Shaping a nanobody against a Kangiella DUF6916 protein

The starting design is a nanobody that sits against the strands of a DUF6916 domain-containing protein from Kangiella, touching them with CDR2, CDR3 and part of its framework.

Target sequence: MTTLNQDIFKNSLNTQFSIQHADDKTQLTLIECSNLTSENVPDYERFSLIFESSDALLSQATYTLEHPAMGNQDLFLVPIHGDEKCFQYEAVINRKIDAA

Starting nanobody: EVQLVESGGGLVQPGGSLRLSCAASGVSSDVFVYGWFRQAPGKGREFVATHRDIFDYIRTNYADSVKGRFTISRDNAGNSVYLQMNSLRAEDTAVYYCLFIEFTDSGTFPYADYWGQGTQVTVSS

Co-folded model of the target and the binder:
């Protein structure tokens, strides 16, 4: 029912996602959703999500993220930044746009 | 299958420079993510630098502690990733690990977790 496009993620900015597979409960906050859609690829919606966590550094991998508005979503997270306080991760979505 | 080999580590004085190399083989995708992490004795693994080049989306990120001193790059003709480290400090002493991620062109999120074996960098006065 719910389309998992940029808008649902933008409406979830500054909310927490939980990793379902971690031994410890890991909380991630969605802090950025950026449009990457190109007119050269009109059949795809592309966007970037940046998550921030104060928990220990996660290896890049696919994680199942749980969110009240979206349920469980499998996202490939890549660590892209970090300091003594937190780490940031990026997921890139390349979603086929339905013609109908 | 992607295989990674790090090289270029060694002993260097503070203020010196080193260039780390990561040779990747088995790359089959035109979508790449590569990066460097490090681990000092008694500490957890630390982010150093990443570069993402996905569908002409290009992002390069550096840890604040290395910005302006370290540069990540890639050989366009080959499967080598580099980390140029200038103005080295004692706190840069660590084992450095190369990261290389291959995406498939199927439009799904790939599952790949490749790390190199590491190369030791020691900065000592």

Numbering runs sequentially along each chain, without an antibody scheme, and residues belong to the binder unless marked as the target's. Framework Phe37 and Phe47 cover target Pro79 to His81. In CDR2, Arg52 forms a salt bridge with target Glu90, while in CDR3, Ile101 rests on target Gln60, Phe76 and Val78. All structures and effects on binding here are a prediction model's guesses, presumably sensible but never measured.

What does Phe32Tyr + Gly107Glu + Phe109Gln do to this design? Predicted affinity rises sharply, and the mutant becomes the current lead. The pose shifts, and Tyr32 in CDR1 reaches target Val92, where phenylalanine had no steady contact. Gln109 gives up packing on target Val92 and Ile93, and Glu107 has no steady partner. The new seating may explain the gain, but no single change can take the credit.

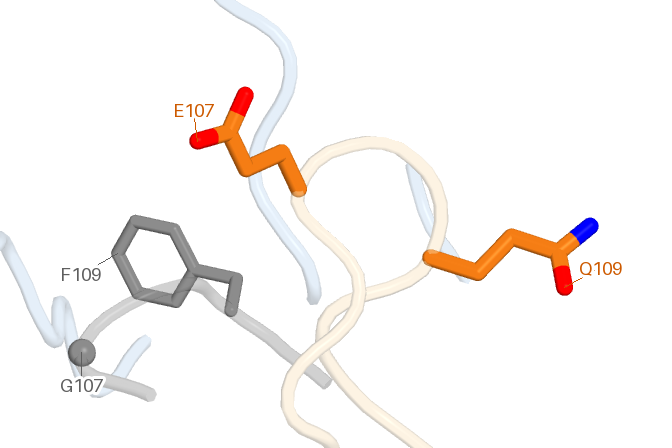
Phe109Gln and Gly107Glu, with the old binder laid onto the new pose, old side chains gray and new ones orange; target residues, elsewhere blue, are too distant to draw. Only one of the repeated predictions is pictured each time, with dashes for its possible hydrogen bonds; the text follows the consensus of the predictions, so the two can differ.

How does Val33Tyr + Asp53Asn + Tyr57Phe fare on top of that? It raises predicted affinity, and all three changes are kept. Val33 only grazed target Val78, whereas tyrosine packs against it and hydrogen-bonds to the backbone of target Pro79, a plausible benefit of its reach and hydroxyl. Phe57 stays on target Leu36 but loses a hydrogen bond to the backbone of target Thr37. Position 53 makes no steady contact either way.

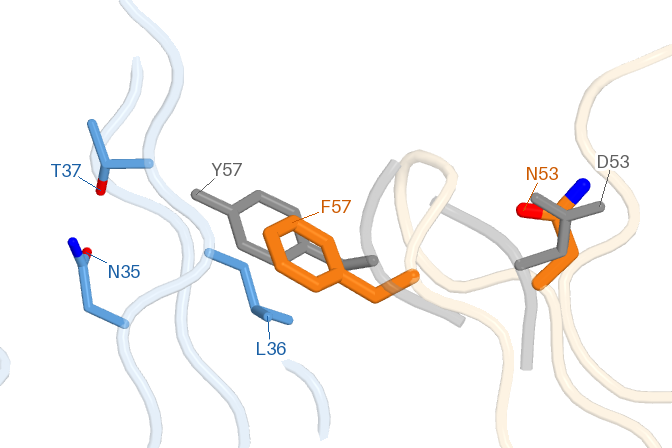
Tyr57Phe and Asp53Asn with target Asn35, Leu36 and Thr37.

What about Phe103Trp + Pro110Ser in CDR3? Predicted affinity rises, making this the current lead. Phe103 touched target Val92, and the broader tryptophan spans both target Val92 and Phe76. Ser110, like the proline, has no steady partner. Meanwhile Tyr32 gains packing on target Phe76 and Val78 and a hydrogen bond to target Glu90, so fuller coverage of this hydrophobic patch probably helps.

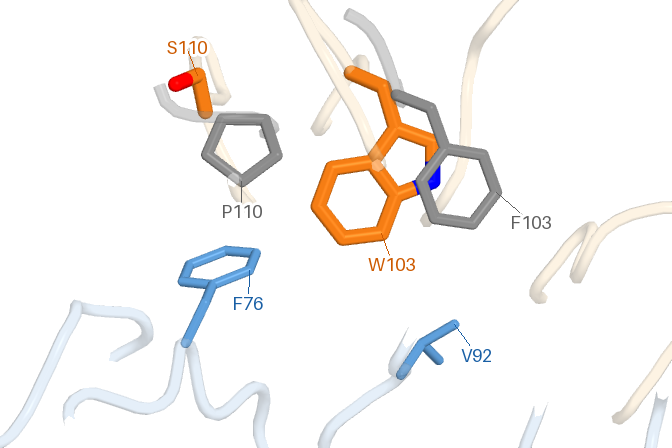
Phe103Trp and Pro110Ser with target Phe76 and Val92.

What follows from Thr50Lys + Phe55Lys + Asp56Glu in CDR2? Predicted affinity falls steeply, so the current lead stays. Lys50 adds a salt bridge to target Glu90, but Lys55 abandons the ring's packing on target Arg46, Val92 and Asn94. The pose shifts and Tyr32 loses its newly gained contacts. The extra charge pair apparently cannot repay those losses.

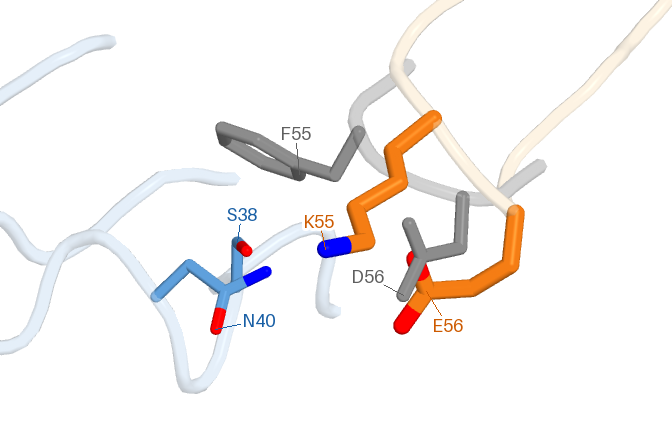
Phe55Lys and Asp56Glu near target Ser38 and Asn40, with the old binder laid onto the new pose.

Where does Gln109Val + Tyr111Ile take the design? Predicted affinity falls, and the mutant is dropped. In the current lead, Gln109 has come to lie against target Phe76 and hydrogen-bond to its backbone. Valine's side chain cannot make that bond and touches target Val92 instead. Ile111 still meets target Phe76, but Tyr32 and Trp103 leave it, which may add to the cost.

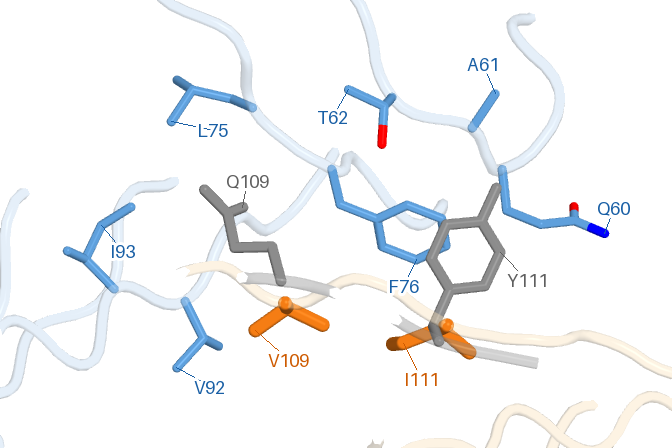
Gln109Val and Tyr111Ile with target residues including Gln60, Phe76 and Val92.

What happens with Tyr33Val + Tyr111Phe? There is a large fall in predicted affinity. Val33 keeps its contact with target Val78 and Phe111 with target Phe76, but the hydrogen bond to the backbone of target Pro79 disappears. That fits a useful role for Tyr33, although the two changes cannot be separated.

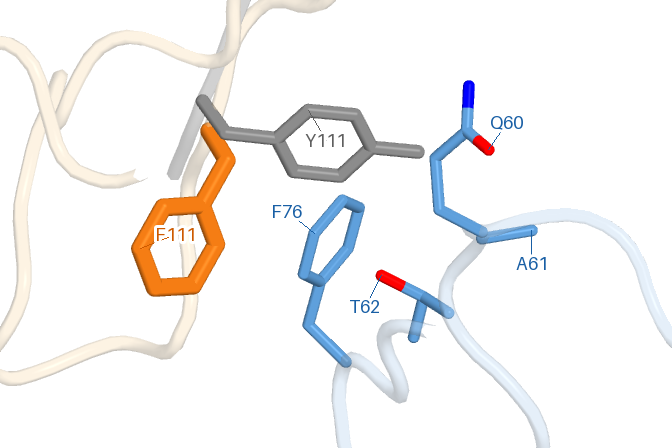
Tyr111Phe with target Gln60, Ala61, Thr62 and Phe76.

How does the interface respond to Arg52Ser + Ile101Ser + Tyr111Val? Predicted affinity falls sharply. Ser52 loses arginine's salt bridge with target Glu90 and its packing on target Ile80. Ser101 trades packing on target Gln60 for a hydrogen bond and, like Val111, still touches target Phe76. Tyr32 also loses contacts, suggesting that these smaller side chains support the interface less well.

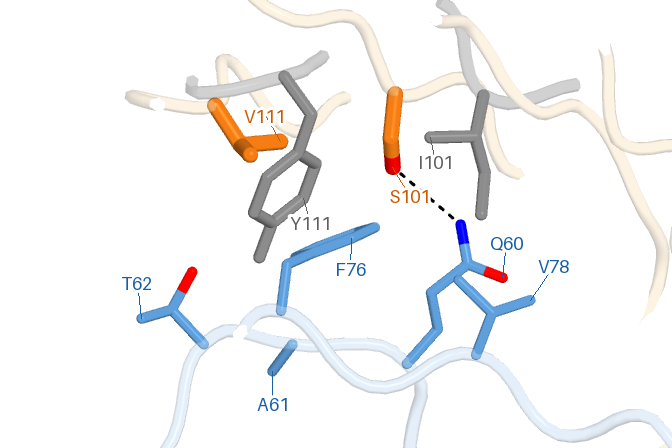
Ile101Ser and Tyr111Val with target residues including Gln60, Phe76 and Val78.

And Ile54Pro + Phe57Gly + Tyr111Thr? This mutant falls far below the current lead in predicted affinity. Pro54 and Thr111 retain their partners, target Val92 and Phe76, but glycine has no side chain to lay on target Leu36. Proline and glycine may also disturb the shape of CDR2.

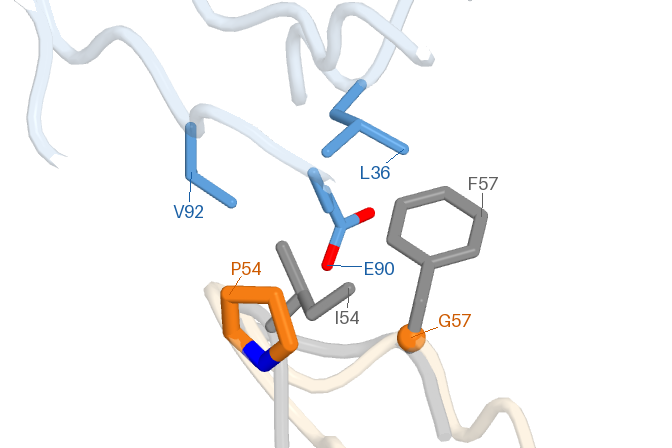
Ile54Pro and Phe57Gly with target Leu36, Glu90 and Val92.

What comes of Tyr33Asp + Tyr111Phe + Asp113Thr? Predicted affinity falls a long way. The nanobody cannot be placed reliably, so its new contacts are unknown. One possible cause is that aspartate brings a charge to where Tyr33 covered the nonpolar target Val78.

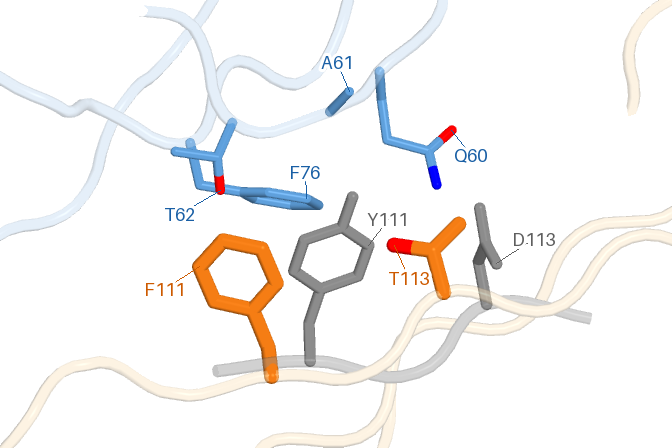
Tyr111Phe and Asp113Thr with target Gln60, Ala61, Thr62 and Phe76.

Which way does Tyr32Thr + Ile54Val move things? It brings a steep fall in predicted affinity. Val54 still reaches target Val92, but the short Thr32 loses the ring's packing on target Phe76, Val78 and Val92, along with the hydrogen bond to target Glu90. Arg59 also parts from target Ser48 and Glu90. Position 32 looks the likelier cause.

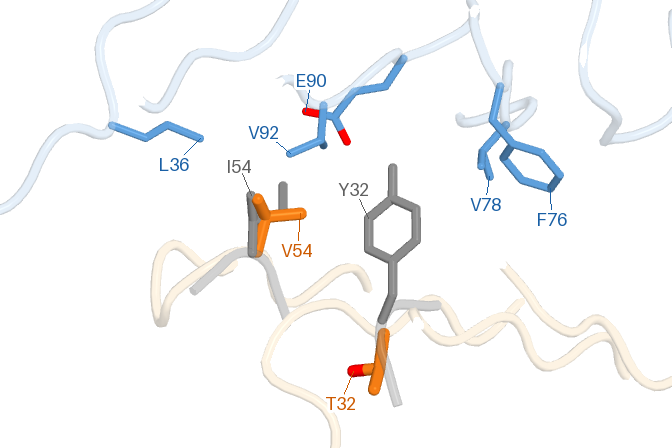
Tyr32Thr and Ile54Val with target Leu36, Phe76, Val78, Glu90 and Val92.

What is the effect of Tyr111Leu + Asp113His? Predicted affinity falls. Leu111 remains on target Phe76, and His113 keeps aspartate's hydrogen bond to target Gln60 while adding packing. The cost may lie nearby, as Trp103 lets go of target Phe76 and Val92, and Tyr32 of target Phe76.

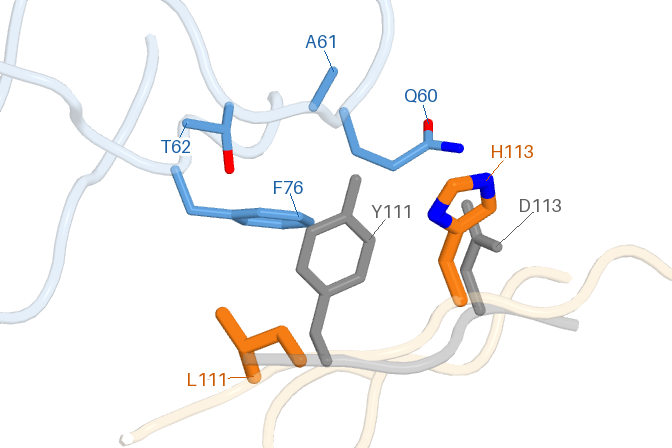
Tyr111Leu and Asp113His with target Gln60, Ala61, Thr62 and Phe76.

How does Phe57His + Leu99Phe compare? Its predicted affinity falls heavily. The more polar His57 still lies on target Leu36, while Phe99 only brushes target Gln60, against which leucine packed. Tyr32 loses target Phe76, Val78 and Glu90, perhaps because the bulkier ring at 99 unsettles its neighbours.

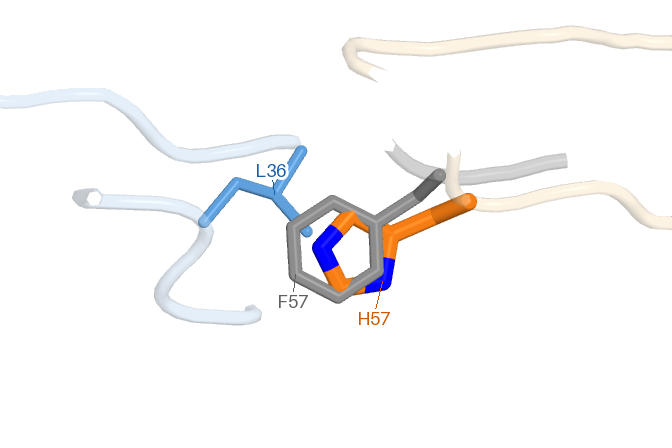
Phe57His beside target Leu36.

What does Phe57Tyr + Ile101Thr bring? Predicted affinity falls sharply. Tyr57 keeps target Leu36, and Thr101 keeps target Phe76 but loses target Gln60. Trp103 and Gln109 also stop packing on target Phe76. As with serine earlier, a small polar residue at 101 may fill this spot less well than isoleucine.

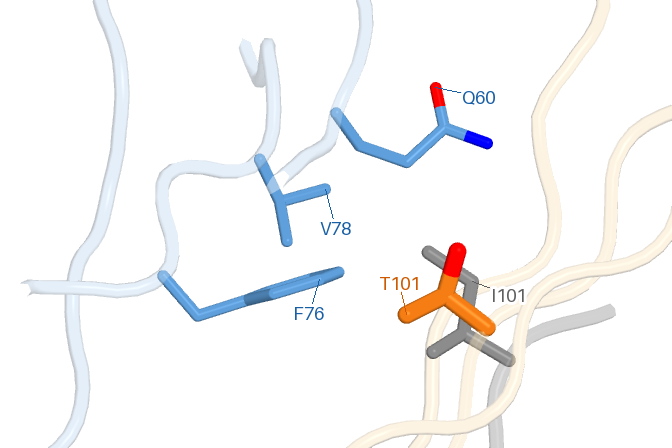
Ile101Thr with target Gln60, Phe76 and Val78.

What if the mutant is Phe55Leu + Arg59His + Tyr111Arg? The fall in predicted affinity is large, and no trustworthy pose emerges to explain it. The changes replace the ring lying on target Arg46, Val92 and Asn94, an arginine paired with target Glu90, and a ring on target Phe76. Any of these could matter.

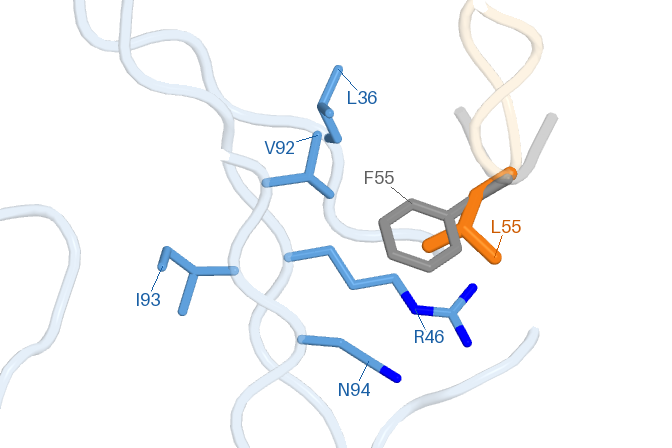
Phe55Leu, laid onto the earlier design's pose, with target Leu36, Arg46, Val92, Ile93 and Asn94.

How does Tyr32Trp + Arg59Ser + Asp113Lys turn out? Predicted affinity falls steeply. Trp32 covers the same hydrophobic residues as tyrosine, and Lys113 still engages target Gln60. However, target Glu90 loses both Tyr32's hydrogen bond and Arg59's salt bridge, which suggests that packing alone is insufficient here.

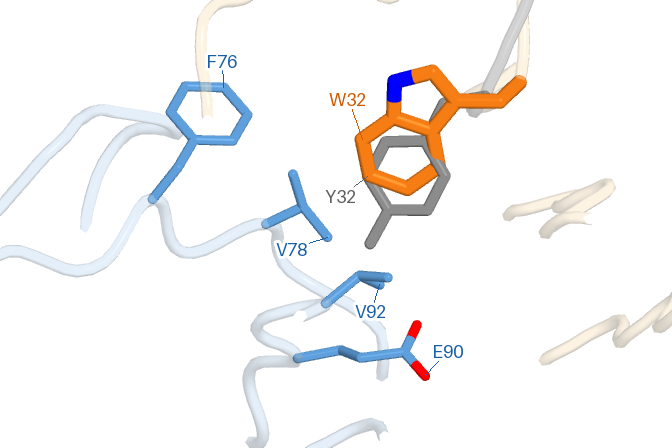
Tyr32Trp with target Phe76, Val78, Glu90 and Val92.

And what of Tyr32Phe + Arg59Gly + Tyr111Val? Again predicted affinity falls far. Phe32 retains only target Phe76, which Val111 also touches, and Gly59 reaches neither target Ser48 nor Glu90. A new salt bridge from Asp56 to target Arg46 seems unable to compensate.

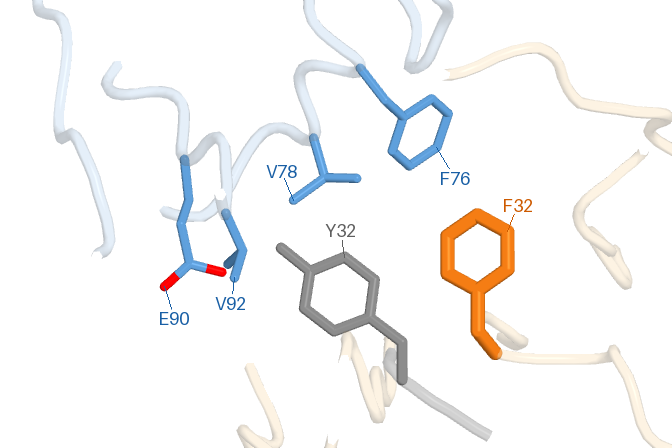
Tyr32Phe with target Phe76, Val78, Glu90 and Val92.

The best design overall is therefore the third mutant, carrying Phe32Tyr + Val33Tyr + Asp53Asn + Tyr57Phe + Phe103Trp + Gly107Glu + Phe109Gln + Pro110Ser. Its predicted affinity is far above the start's, and its interface is modelled with confidence.

Final nanobody: EVQLVESGGGLVQPGGSLRLSCAASGVSSDVYYYGWFRQAPGKGREFVATHRNIFDFIRTNYADSVKGRFTISRDNAGNSVYLQMNSLRAEDTAVYYCLFIEWTDSETQSYADYWGQGTQVTVSS

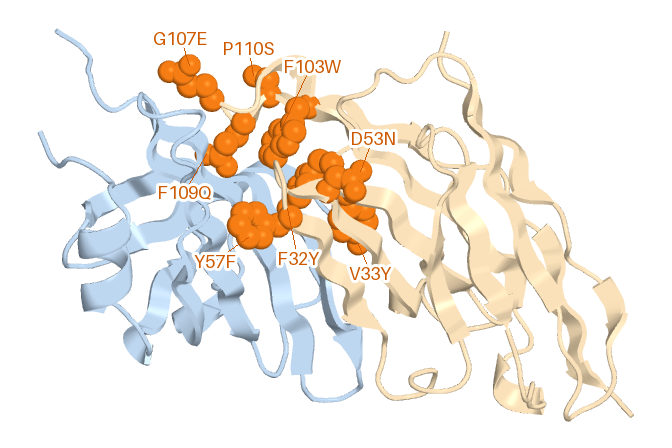
The final complex, with the target pale blue, the binder pale orange and side chains that differ from the start as orange spheres.

What, then, does this target want? The predictions favor broad coverage of target Phe76, Val78 and Val92, using aromatic rings at binder positions 32, 33, 55, 103 and 111 and isoleucines at 54 and 101. Tyrosine seems to suit 32 and 33 because it both packs and hydrogen-bonds. They also favor surrounding target Glu90 with Tyr32, Arg52 and Arg59. At the edges, Phe57 covers target Leu36, Gln109 bonds to the backbone of target Phe76, Leu99 and Asp113 hold target Gln60, and the framework phenylalanines lie along target Pro79 to His81.

The predictions disfavor swapping those rings for small or charged residues, removing either arginine, or making 101 small and polar. Every mutant replacing Tyr111 fares worse, even when its contact survives. Since all changes come in groups, these preferences are inferences about how the residues work together.